Antibody substitutions against biotin carboxylase

The target is biotin carboxylase from Gammaproteobacteria, possibly a single domain of it: MFDKLLIANRGAIACRILRTLRTLDVKGVAVYSEADIASLHIQQADEAYSLGDGPAAQTYLVVDKILDAARESGAKAIHPGYGFLSENAAFAEACEAAGIAFVGPTPEQLRVFGLKHTARALARQHGVPLLEGTELLENLDAALAAGERVAIR

The starting antibody Fv, with its heavy (H:) and light (L:) chains each numbered sequentially, is: VH: QVQLQESGPGLVKPSETLSLTCTVSGGSVSSDDVFWGWIRQPPGKGLEWIGSIDGFAQAIYNPSLKSRVTISVDTSKNQFSLKMNSMTAADTAVYYCARDLSYEEYSDDDYNGIGFLYWGQGTLVTVSS VL: QSALTQPPSVSGAPGQRVAISCTGSSANIGPLYEVHWYQQLPRTAPKLLIYGNSNRPSGVPDRFSGSQSGTSASLVITGLQPEDEADYFCQSSDIFTFITVFGTGTKVTVL

The two are predicted to dock like this:
């Protein structure tokens, strides 16, 4: 179960993901280099963690810094955005090893993430018990049916 | 208030590279919350998205075009640009640059994707020998 | 592949209602996607008409409305007027990857 997701990116990509997280009732964690301290994605996040000074190679691209921010914030998932670490297999493996869900670059991985969160959001809204892991997908039909009954009203 | 204007050659020979520039006025290409896009339209046909880029030069491309397309941003000139390699007659089209909705331009409703609010006038690029 | 399917043309008399369908699949329309609509008058750039499935930008008349259900979307024009004669395009937008797909386009003719 995760209520919090870290966005390992910046700029418009991070801002869009943060708005999607608000729609899904998931808290958003931003990271930033000190050069980006005034950036909008920080203002739109629920929490923000500094990656220090320097270009992306010393900040946004440093796997250990991203994972440290995820641990400190308590985020159980990371979305890399587009570019940066989004296609880095070693980063995705490091997230898995740390018990952090990687919302990865493949359309199938992103689709499964979105379906899980949609089902959990509908389940909470309609009083269906929250379930862990793969059991959440098994309750997707029940959550959607619950949402349909409410919408009829 | 935001205005976009495409510039570049109207004629490109087959196998050569197209290079177009979009000049932005009334706003900044380095705005935190918007994407800038390139969209094309072959004569008498539909729209095709080529790609989008943000002010931090993070680009997203149409998968079918990704191997031959590069989009870039030049904040000092307030411009963003399109390069497309290996042009063929099938690439003859009107090319548009466009800007996404910003968070200040949509209502309190959810808006999380990319839609194009401001468009340039378009420039016809013909690929002919 | 990947283009959203629209009827090539629809027509109506002034004052009538017309509807334009935009048919996709689970890979481009649904909970993880938003549908936008554009009007394109002859020899002009497209104009954003509907964003986020059903919202109108400032200045778009309320006789234009959008909706989305399942793997399809619809644009409805009520009170059809002669100036509505144009091409109309839907667009899907993936809310996580930002991949964008346009529909095949529909010519609206006002009789």
């Amino acid at each position: 179960m995760f209520d919090k997701l870290l966005i390992a990116n910046r700029g418009a990509i991070a801002c869009r993901i943060l708005r999607t997280l608000r729609t899904l009732d998931v808290k958003g964690v931003a990271v930033y280099s000190e050069a980006d301290i005034a950036s909008l994605h920080i203002q739109q996040a629920d929490e923000a963690y500094s990656l220090g000074d320097g270009p992306a190679a010393q900040t946004y691209l440093v796997v250990d810094k991203i994972l440290d921010a995820a641990r400190e914030s308590g985020a159980k998932a990371i979305h890399p955005g587009y570019g940066f670490l989004s296609e880095n297999a070693a980063f995705a493996e490091a997230c898995e090893a740390a018990g952090i869900a990687f919302v990865g670059p493949t359309p199938e991985q992103l689709r499964v993430f979105g379906l899980k969160h949609t089902a959990r959001a509908l389940a909470r809204q309609h009083g269906v018990p929250l379930l862990e892991g793969t059991e959440l997908l098994e309750n997707l039909d029940a959550a959607l049916a619950a949402g349909e009954r409410v919408a009829i009203r | 208030q935001v205005q976009l204007q495409e510039s570049g050659p109207g004629l490109v020979k087959p196998s050569e590279t197209l290079s177009l520039t979009c000049t932005v006025s009334g706003g900044s290409v380095s705005s935190d919350d918007v994407f800038w896009g390139w969209i094309r339209q072959p004569p008498g046909k539909g729209l095709e998205w080529i790609g989008s880029i943000d002010g931090f030069a993070q680009a997203i491309y149409n998968p079918s075009l990704k191997s031959r397309v590069t989009i870039s941003v030049d904040t000092s000139k307030n411009q963003f640009s399109l390069k497309m390699n290996s042009m063929t007659a099938a690439d003859t089209a009107v090319y548009y640059c466009a800007r996404d909705l910003s968070y200040e331009e949509y209502s309190d409703d959810d808006y999380n994707g990319i839609g194009f609010l401001y468009w340039g006038q378009g420039t016809l690029v013909t690929v002919s020998s | 592949q990947s283009a959203l399917t629209q009827p090539p043309s629809v027509s109506g008399a002034p004052g009538q209602r017309v509807a334009i369908s935009c048919t996709g699949s689970s890979a481009n329309i649904g909970p993880l996607y938003e549908v936008h609509w554009y009007q394109q008058l002859p020899r002009t750039a497209p104009k954003l008409l509907i964003y986020g499935n059903s919202n109108r930008p400032s200045g778009v008349p309320d006789r234009f409305s959008g909706s989305q259900s399942g793997t399809s979307a619809s644009l409805v024009i009520t009170g059809l007027q002669p100036e509505d004669e144009a091409d109309y395009f839907c667009q899907s937008s993936d809310i996580f990857t930002f991949i964008t797909v346009f529909g095949t386009g529909t010519k609206v003719t006002v009789l």

Every structure and binding outcome here is a computed prediction, with no experiment behind it.

1. Does L:I95V, which shortens a CDR-L3 isoleucine resting against the target's Thr20, undermine what the starting baseline does well? No, it is predicted to keep pace. Valine still meets Thr20 and adds a hydrogen bond from its own backbone, so a smaller branched side chain seems sufficient. The baseline keeps isoleucine.

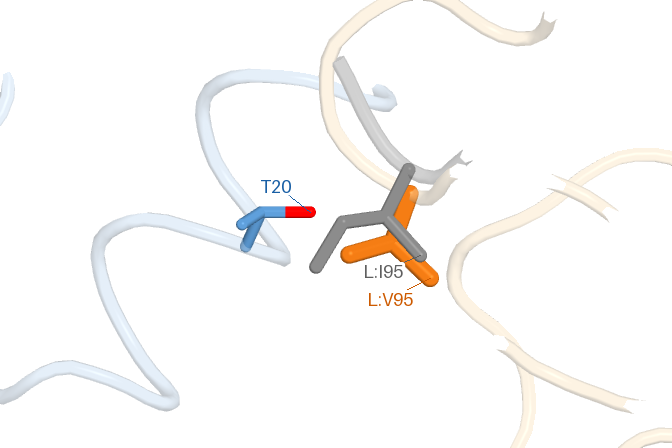
L:I95V beside the target's Thr20, with the old side chain gray, the new one orange and target residues blue, as in all the close-ups. Dashes in these pictures mark polar contacts in a single prediction; the text goes by what most predictions agree on, which may be fewer bonds.

2. In CDR-H1, H:Asp32 lies against the target's Leu40 and hydrogen-bonds to the backbones of Ala12 and Leu40. Could H:D32I give a tighter hold? No, the predicted hold is looser, and the antibody cannot be placed reliably. Isoleucine's side chain cannot hydrogen-bond, which probably costs the link to the Leu40 backbone. Aspartate stays.

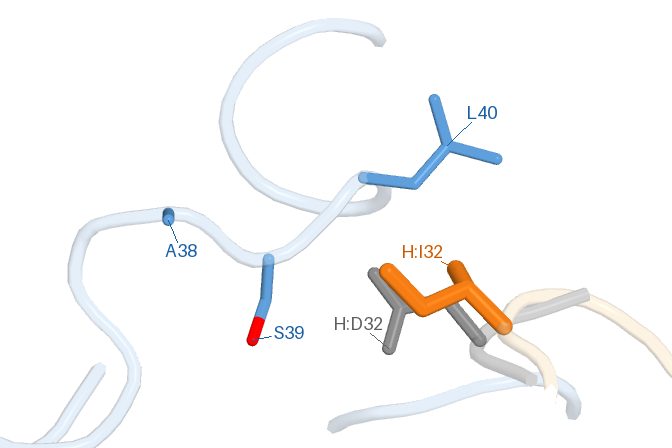
H:D32I with the target's Ala38, Ser39 and Leu40.

3. Does H:Y103W, enlarging a CDR-H3 ring that leans on the target's Leu40, compromise binding? No, it matches the baseline in the prediction. Tryptophan keeps the Leu40 contact. Elsewhere, L:Phe98 reaches the target's Ile17, while H:Tyr111 loses its backbone hydrogen bond to Arg19. The larger ring apparently offers no net gain and is not adopted.

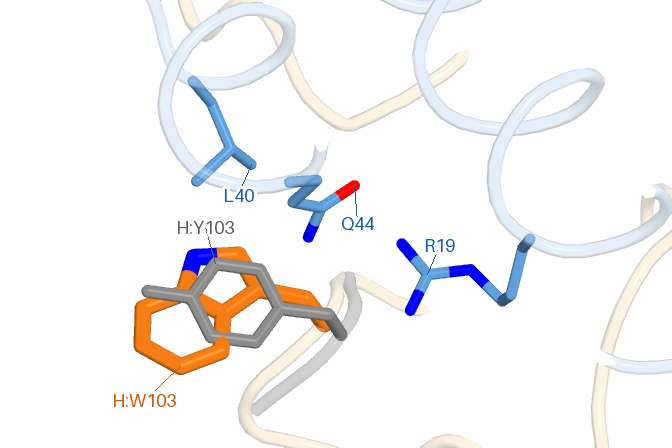
H:Y103W with the target's Arg19, Leu40 and Gln44.

4. In CDR-H2, H:Gln58 hydrogen-bonds to the target's Asn9 and Arg10 backbone and touches Ile13 and Phe84. In CDR-H3, H:Asp100 forms a salt bridge with Arg16. Would you expect H:Q58R with H:D100S to push affinity up or down? Predicted affinity falls sharply, and no dependable binding arrangement emerges. Adding a positive charge and removing a negative one plausibly suits this arginine-rich surface poorly, though the blame cannot be divided. Both are discarded.

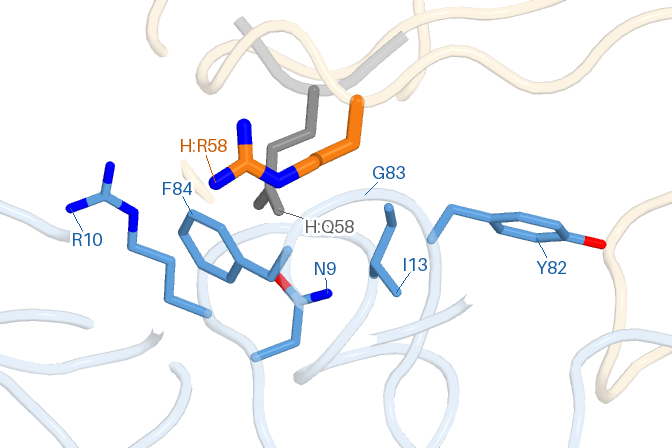
H:Q58R among the target's Asn9, Arg10, Ile13, Tyr82 and Phe84.

5. Do H:I60D and H:Y61Q undermine the baseline in CDR-H2, where the isoleucine sits against the target's Tyr82 and the tyrosine only grazes it? No, predicted binding keeps pace. H:Asp60 still contacts Tyr82, while H:Gln61 has no lasting partner. L:Tyr33 gains a hydrogen bond to the target's Arg111, and H:Asn112 lets go of Thr20. Position 60 may not strictly need a hydrophobic side chain. The baseline is unchanged.

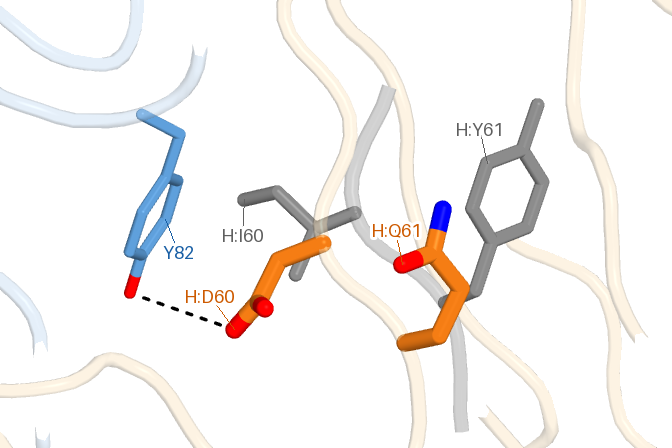
H:I60D and H:Y61Q near the target's Tyr82.

6. Could H:D32F with L:F98H tighten the hold, replacing the aspartate bonded to the target's Ala12 and Leu40 and a CDR-L3 ring lying against Ile13 and Arg16? No, the modelled hold is far looser, with no trustworthy placement. Phenylalanine cannot supply aspartate's side-chain hydrogen bond, and histidine is probably a poorer partner for the nonpolar Ile13. Either or both could be responsible, and neither is kept.

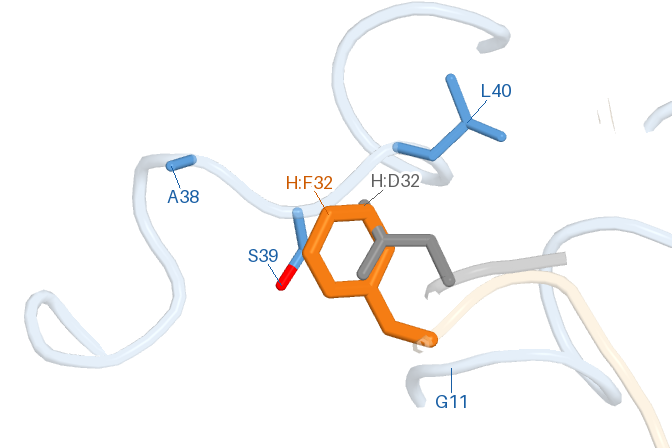
H:D32F with the target's Gly11, Ala38, Ser39 and Leu40.

7. Does H:I60A, trimming the side chain that meets the target's Tyr82, compromise binding? Yes, predicted binding suffers, and the complex becomes too uncertain to read contacts from. Since aspartate was tolerated here in round 5, albeit with a second substitution, alanine's likely shortcoming is its limited reach toward the ring. Isoleucine remains.

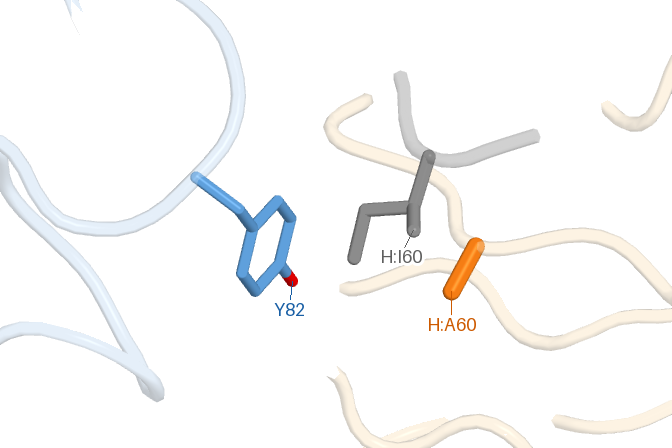
H:I60A near the target's Tyr82.

8. Which way does H:Y103S, removing the ring that rests on the target's Leu40, move affinity? Neither direction, the prediction suggests. Serine makes no consistent contact, but H:Asp54 gains a hydrogen bond to the target's Ala12 backbone, L:Thr97 bonds through its own backbone to Tyr82, and L:Phe98 reaches Ile17. With tryptophan also neutral, this position seems dispensable for binding. The baseline retains tyrosine.

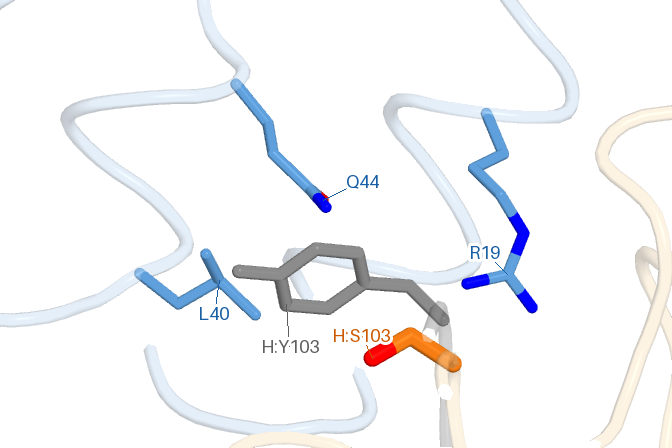
H:Y103S with the target's Arg19, Leu40 and Gln44.

9. H:Asp32 bonds to the target's Ala12 and Leu40, whereas H:Asp110 in CDR-H3 has no regular partner. Does H:D32L with H:D110S undermine the baseline? Yes, binding is predicted to weaken, and the antibody's position is unresolved. Leucine resembles aspartate in shape but lacks its polar tip, which fits the explanation from round 2, although the serine could contribute. The pair is dropped.

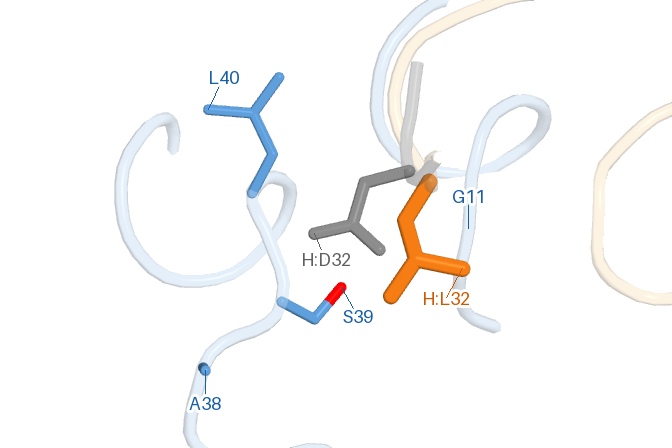
H:D32L with the target's Gly11, Ala38, Ser39 and Leu40.

10. In CDR-H3, the backbone of H:Gly113 hydrogen-bonds to the target's Arg16. In CDR-L3, L:Phe96 nestles among Thr20, His79, Leu110 and Phe113. Could H:G113E with L:F96Y give a tighter hold? No, the computed hold stays similar, though the antibody shifts. Glutamate finds no stable contact, and tyrosine keeps only Leu110. H:Asp32 stops resting on Leu40, and H:Asp33 and H:Leu101 lose backbone bonds to Arg16. The contacts do not explain why these losses are tolerated. Neither substitution is carried forward.

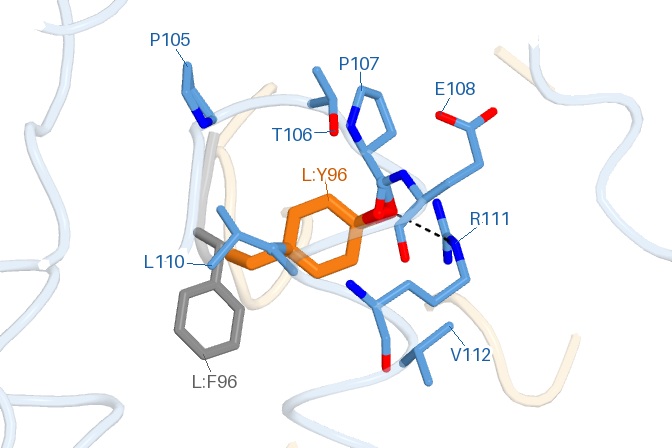
L:F96Y near the target's Pro107, Leu110 and Arg111.

11. Do H:D110N in CDR-H3 and L:Y33H in CDR-L1, at positions with no persistent target contact, compromise binding? No, they bring a predicted improvement and join the baseline. Neither new residue engages the target steadily. Instead, H:Asp54 bonds to the target's Ala12 backbone, and L:Thr97 touches Pro107 and makes a backbone hydrogen bond to Tyr82, while H:Asn112 loses its bond to the Thr20 backbone. The benefit may come indirectly from how the loops settle, and cannot be assigned to either substitution.

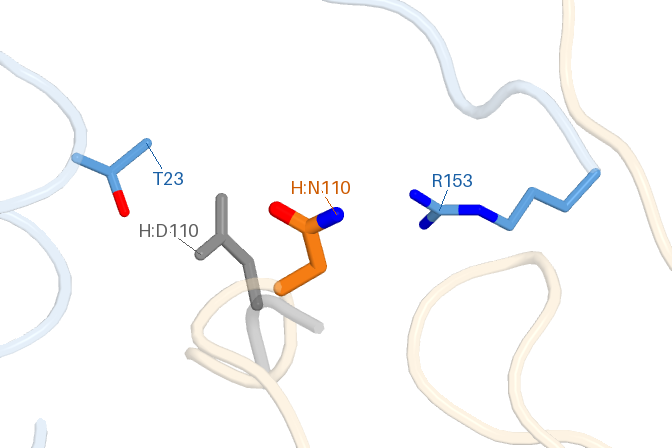
H:D110N with the target's Thr23 and Arg153.

12. H:Asp32 still bonds to the target's Ala12 and Leu40, and L:Phe98 now lies against Arg16 and Ile17. What is your guess for affinity under H:D32A with L:F98L, up or down? Down, by prediction. Alanine touches Leu40 but loses both hydrogen bonds, and leucine keeps only Arg16. H:Asp33 gains contact with the target's Cys15 and a salt bridge with Arg19, while H:Leu101 loses its backbone bond to Arg16. Lost polar anchoring and reduced packing may both matter. The baseline stands.

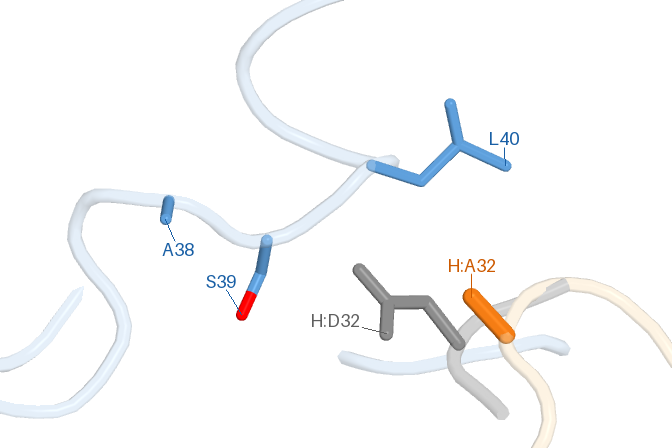
H:D32A with the target's Ala38, Ser39 and Leu40.

13. H:Gln58 bonds to the target's Asn9 and Arg10 backbone and touches Ile13, while H:Asn112 in CDR-H3 leans on Arg19 and bonds to Thr23. Does H:Q58N with H:N112S undermine the baseline? No, it builds on it in the prediction, and both are kept. H:Asn58 retains Asn9 and Ile13 without the Arg10 bond, and H:Ser112 lies against Arg19 and Thr20 without the Thr23 bond. Shorter polar side chains may fit more comfortably, but the contacts alone do not account for the gain.

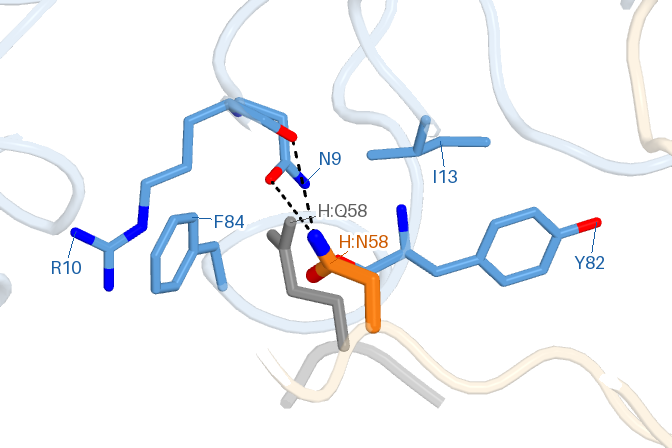
H:Q58N among the target's Asn9, Arg10, Ile13, Tyr82 and Phe84.

14. Could H:I60P with H:D108E tighten the hold, given that the isoleucine meets the target's Tyr82 and the CDR-H3 aspartate bonds through its backbone to Arg19? No, a looser hold is predicted. Proline still touches Tyr82, and H:Asn58 now contacts that residue and bonds to its backbone, but glutamate loses Arg19. That loss or proline's rigid backbone could explain the decline. Both are set aside.

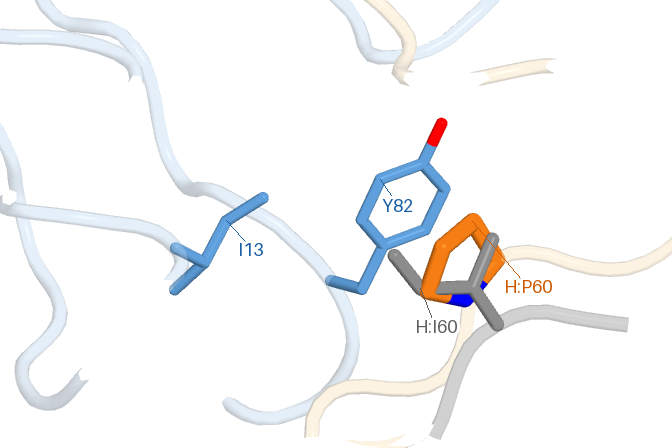
H:I60P with the target's Ile13 and Tyr82.

15. In CDR-H3, the backbone of H:Leu101 bonds to the target's Arg16, and H:Ser112 rests against Arg19 and Thr20. Does H:L101M with H:S112F compromise binding? Yes, modelled binding is weaker, so the baseline stays. Methionine preserves the backbone bond, but phenylalanine keeps only Arg19, and L:Thr97 loses the target's Pro107. A bulky ring may sit poorly against this helix, though methionine cannot be cleared.

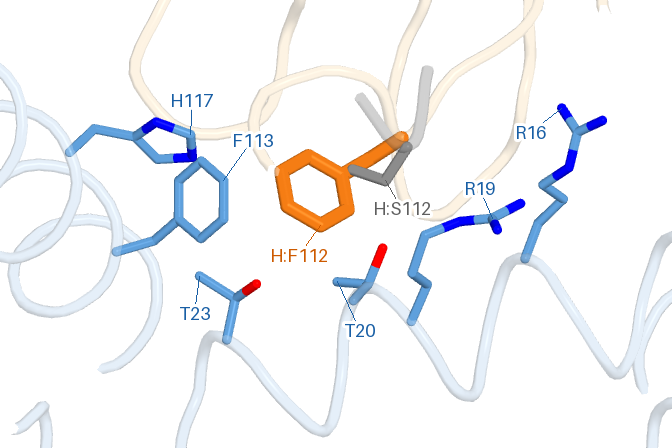
H:S112F with the target's Arg16, Arg19, Thr20 and Thr23.

16. Do you think H:D109R, reversing the charge of a CDR-H3 residue with no steady target partner, sends affinity up or down? Up, according to the prediction, and it enters the baseline. H:Arg109 and H:Ser107 gain backbone hydrogen bonds to the target's Arg19, and H:Tyr106 settles against Arg16, while H:Asp33 loses its backbone bond to Arg16. Because the new bonds use the antibody's backbone, a better loop conformation is a likelier cause than charge pairing with the target.

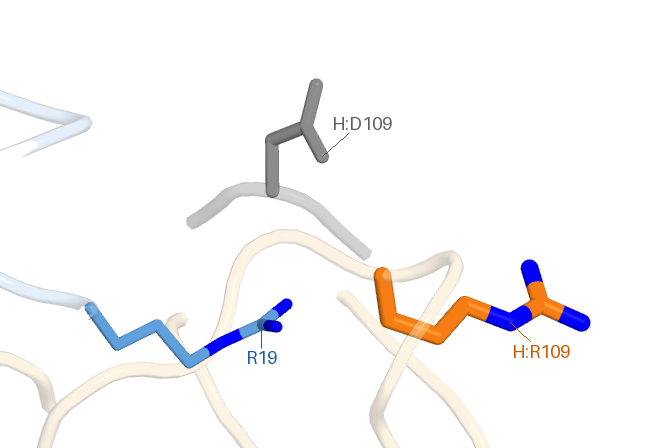
H:D109R near the target's Arg19, with the previous antibody laid onto the new pose.

The best design overall carries H:Q58N, H:D109R, H:D110N, H:N112S and L:Y33H. It is predicted to bind far better than the starting antibody, with a confidently modelled interface.

Its sequence is: VH: QVQLQESGPGLVKPSETLSLTCTVSGGSVSSDDVFWGWIRQPPGKGLEWIGSIDGFANAIYNPSLKSRVTISVDTSKNQFSLKMNSMTAADTAVYYCARDLSYEEYSDRNYSGIGFLYWGQGTLVTVSS VL: QSALTQPPSVSGAPGQRVAISCTGSSANIGPLHEVHWYQQLPRTAPKLLIYGNSNRPSGVPDRFSGSQSGTSASLVITGLQPEDEADYFCQSSDIFTFITVFGTGTKVTVL

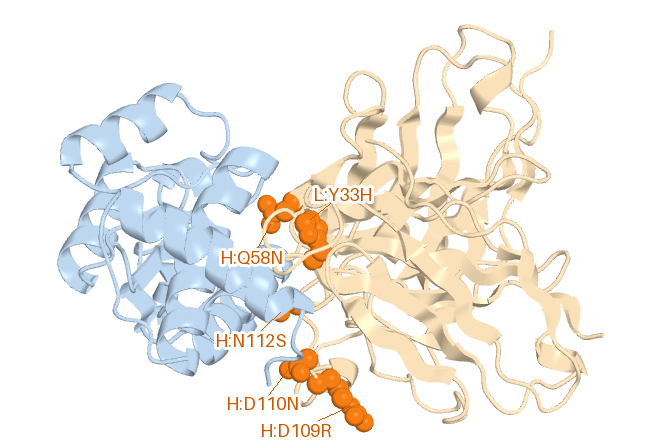
The whole final complex, with the target pale blue, the antibody pale orange and side chains that differ from the start as orange spheres.

The predictions favor a binder that wraps CDR-H3 around the target's Arg16 and Arg19. An acidic H:Asp100 pairs with Arg16, the rings of H:Tyr106 and H:Tyr111 lie against it, and the loop backbone hydrogen-bonds to both arginines. A small residue appears suitable at H:112, while H:103 tolerates large or small side chains.

Near the target's Asn9 to Ile13, the favored partners are polar H:Asp32, H:Asp54 and H:Asn58 for hydrogen bonds, with H:Phe35 and H:Phe56 for packing. H:Ile60 reaches the target's Tyr82, and H:Lys66 pairs with Glu87. The light chain supplies largely nonpolar contact: L:Phe98 against Ile13 and Ile17, L:Phe96 around Leu21, Leu110 and Phe113, and L:Thr97 against Pro107.

The predictions argue most clearly against nonpolar replacements for H:Asp32 and against alanine at H:60. Arginine at H:58 with loss of H:Asp100, replacements for L:Phe98, proline at H:60 and phenylalanine at H:112 also fare poorly, though only tested in pairs. Positions without direct contacts deserve attention, since changing them can improve how neighboring residues are predicted to meet the target.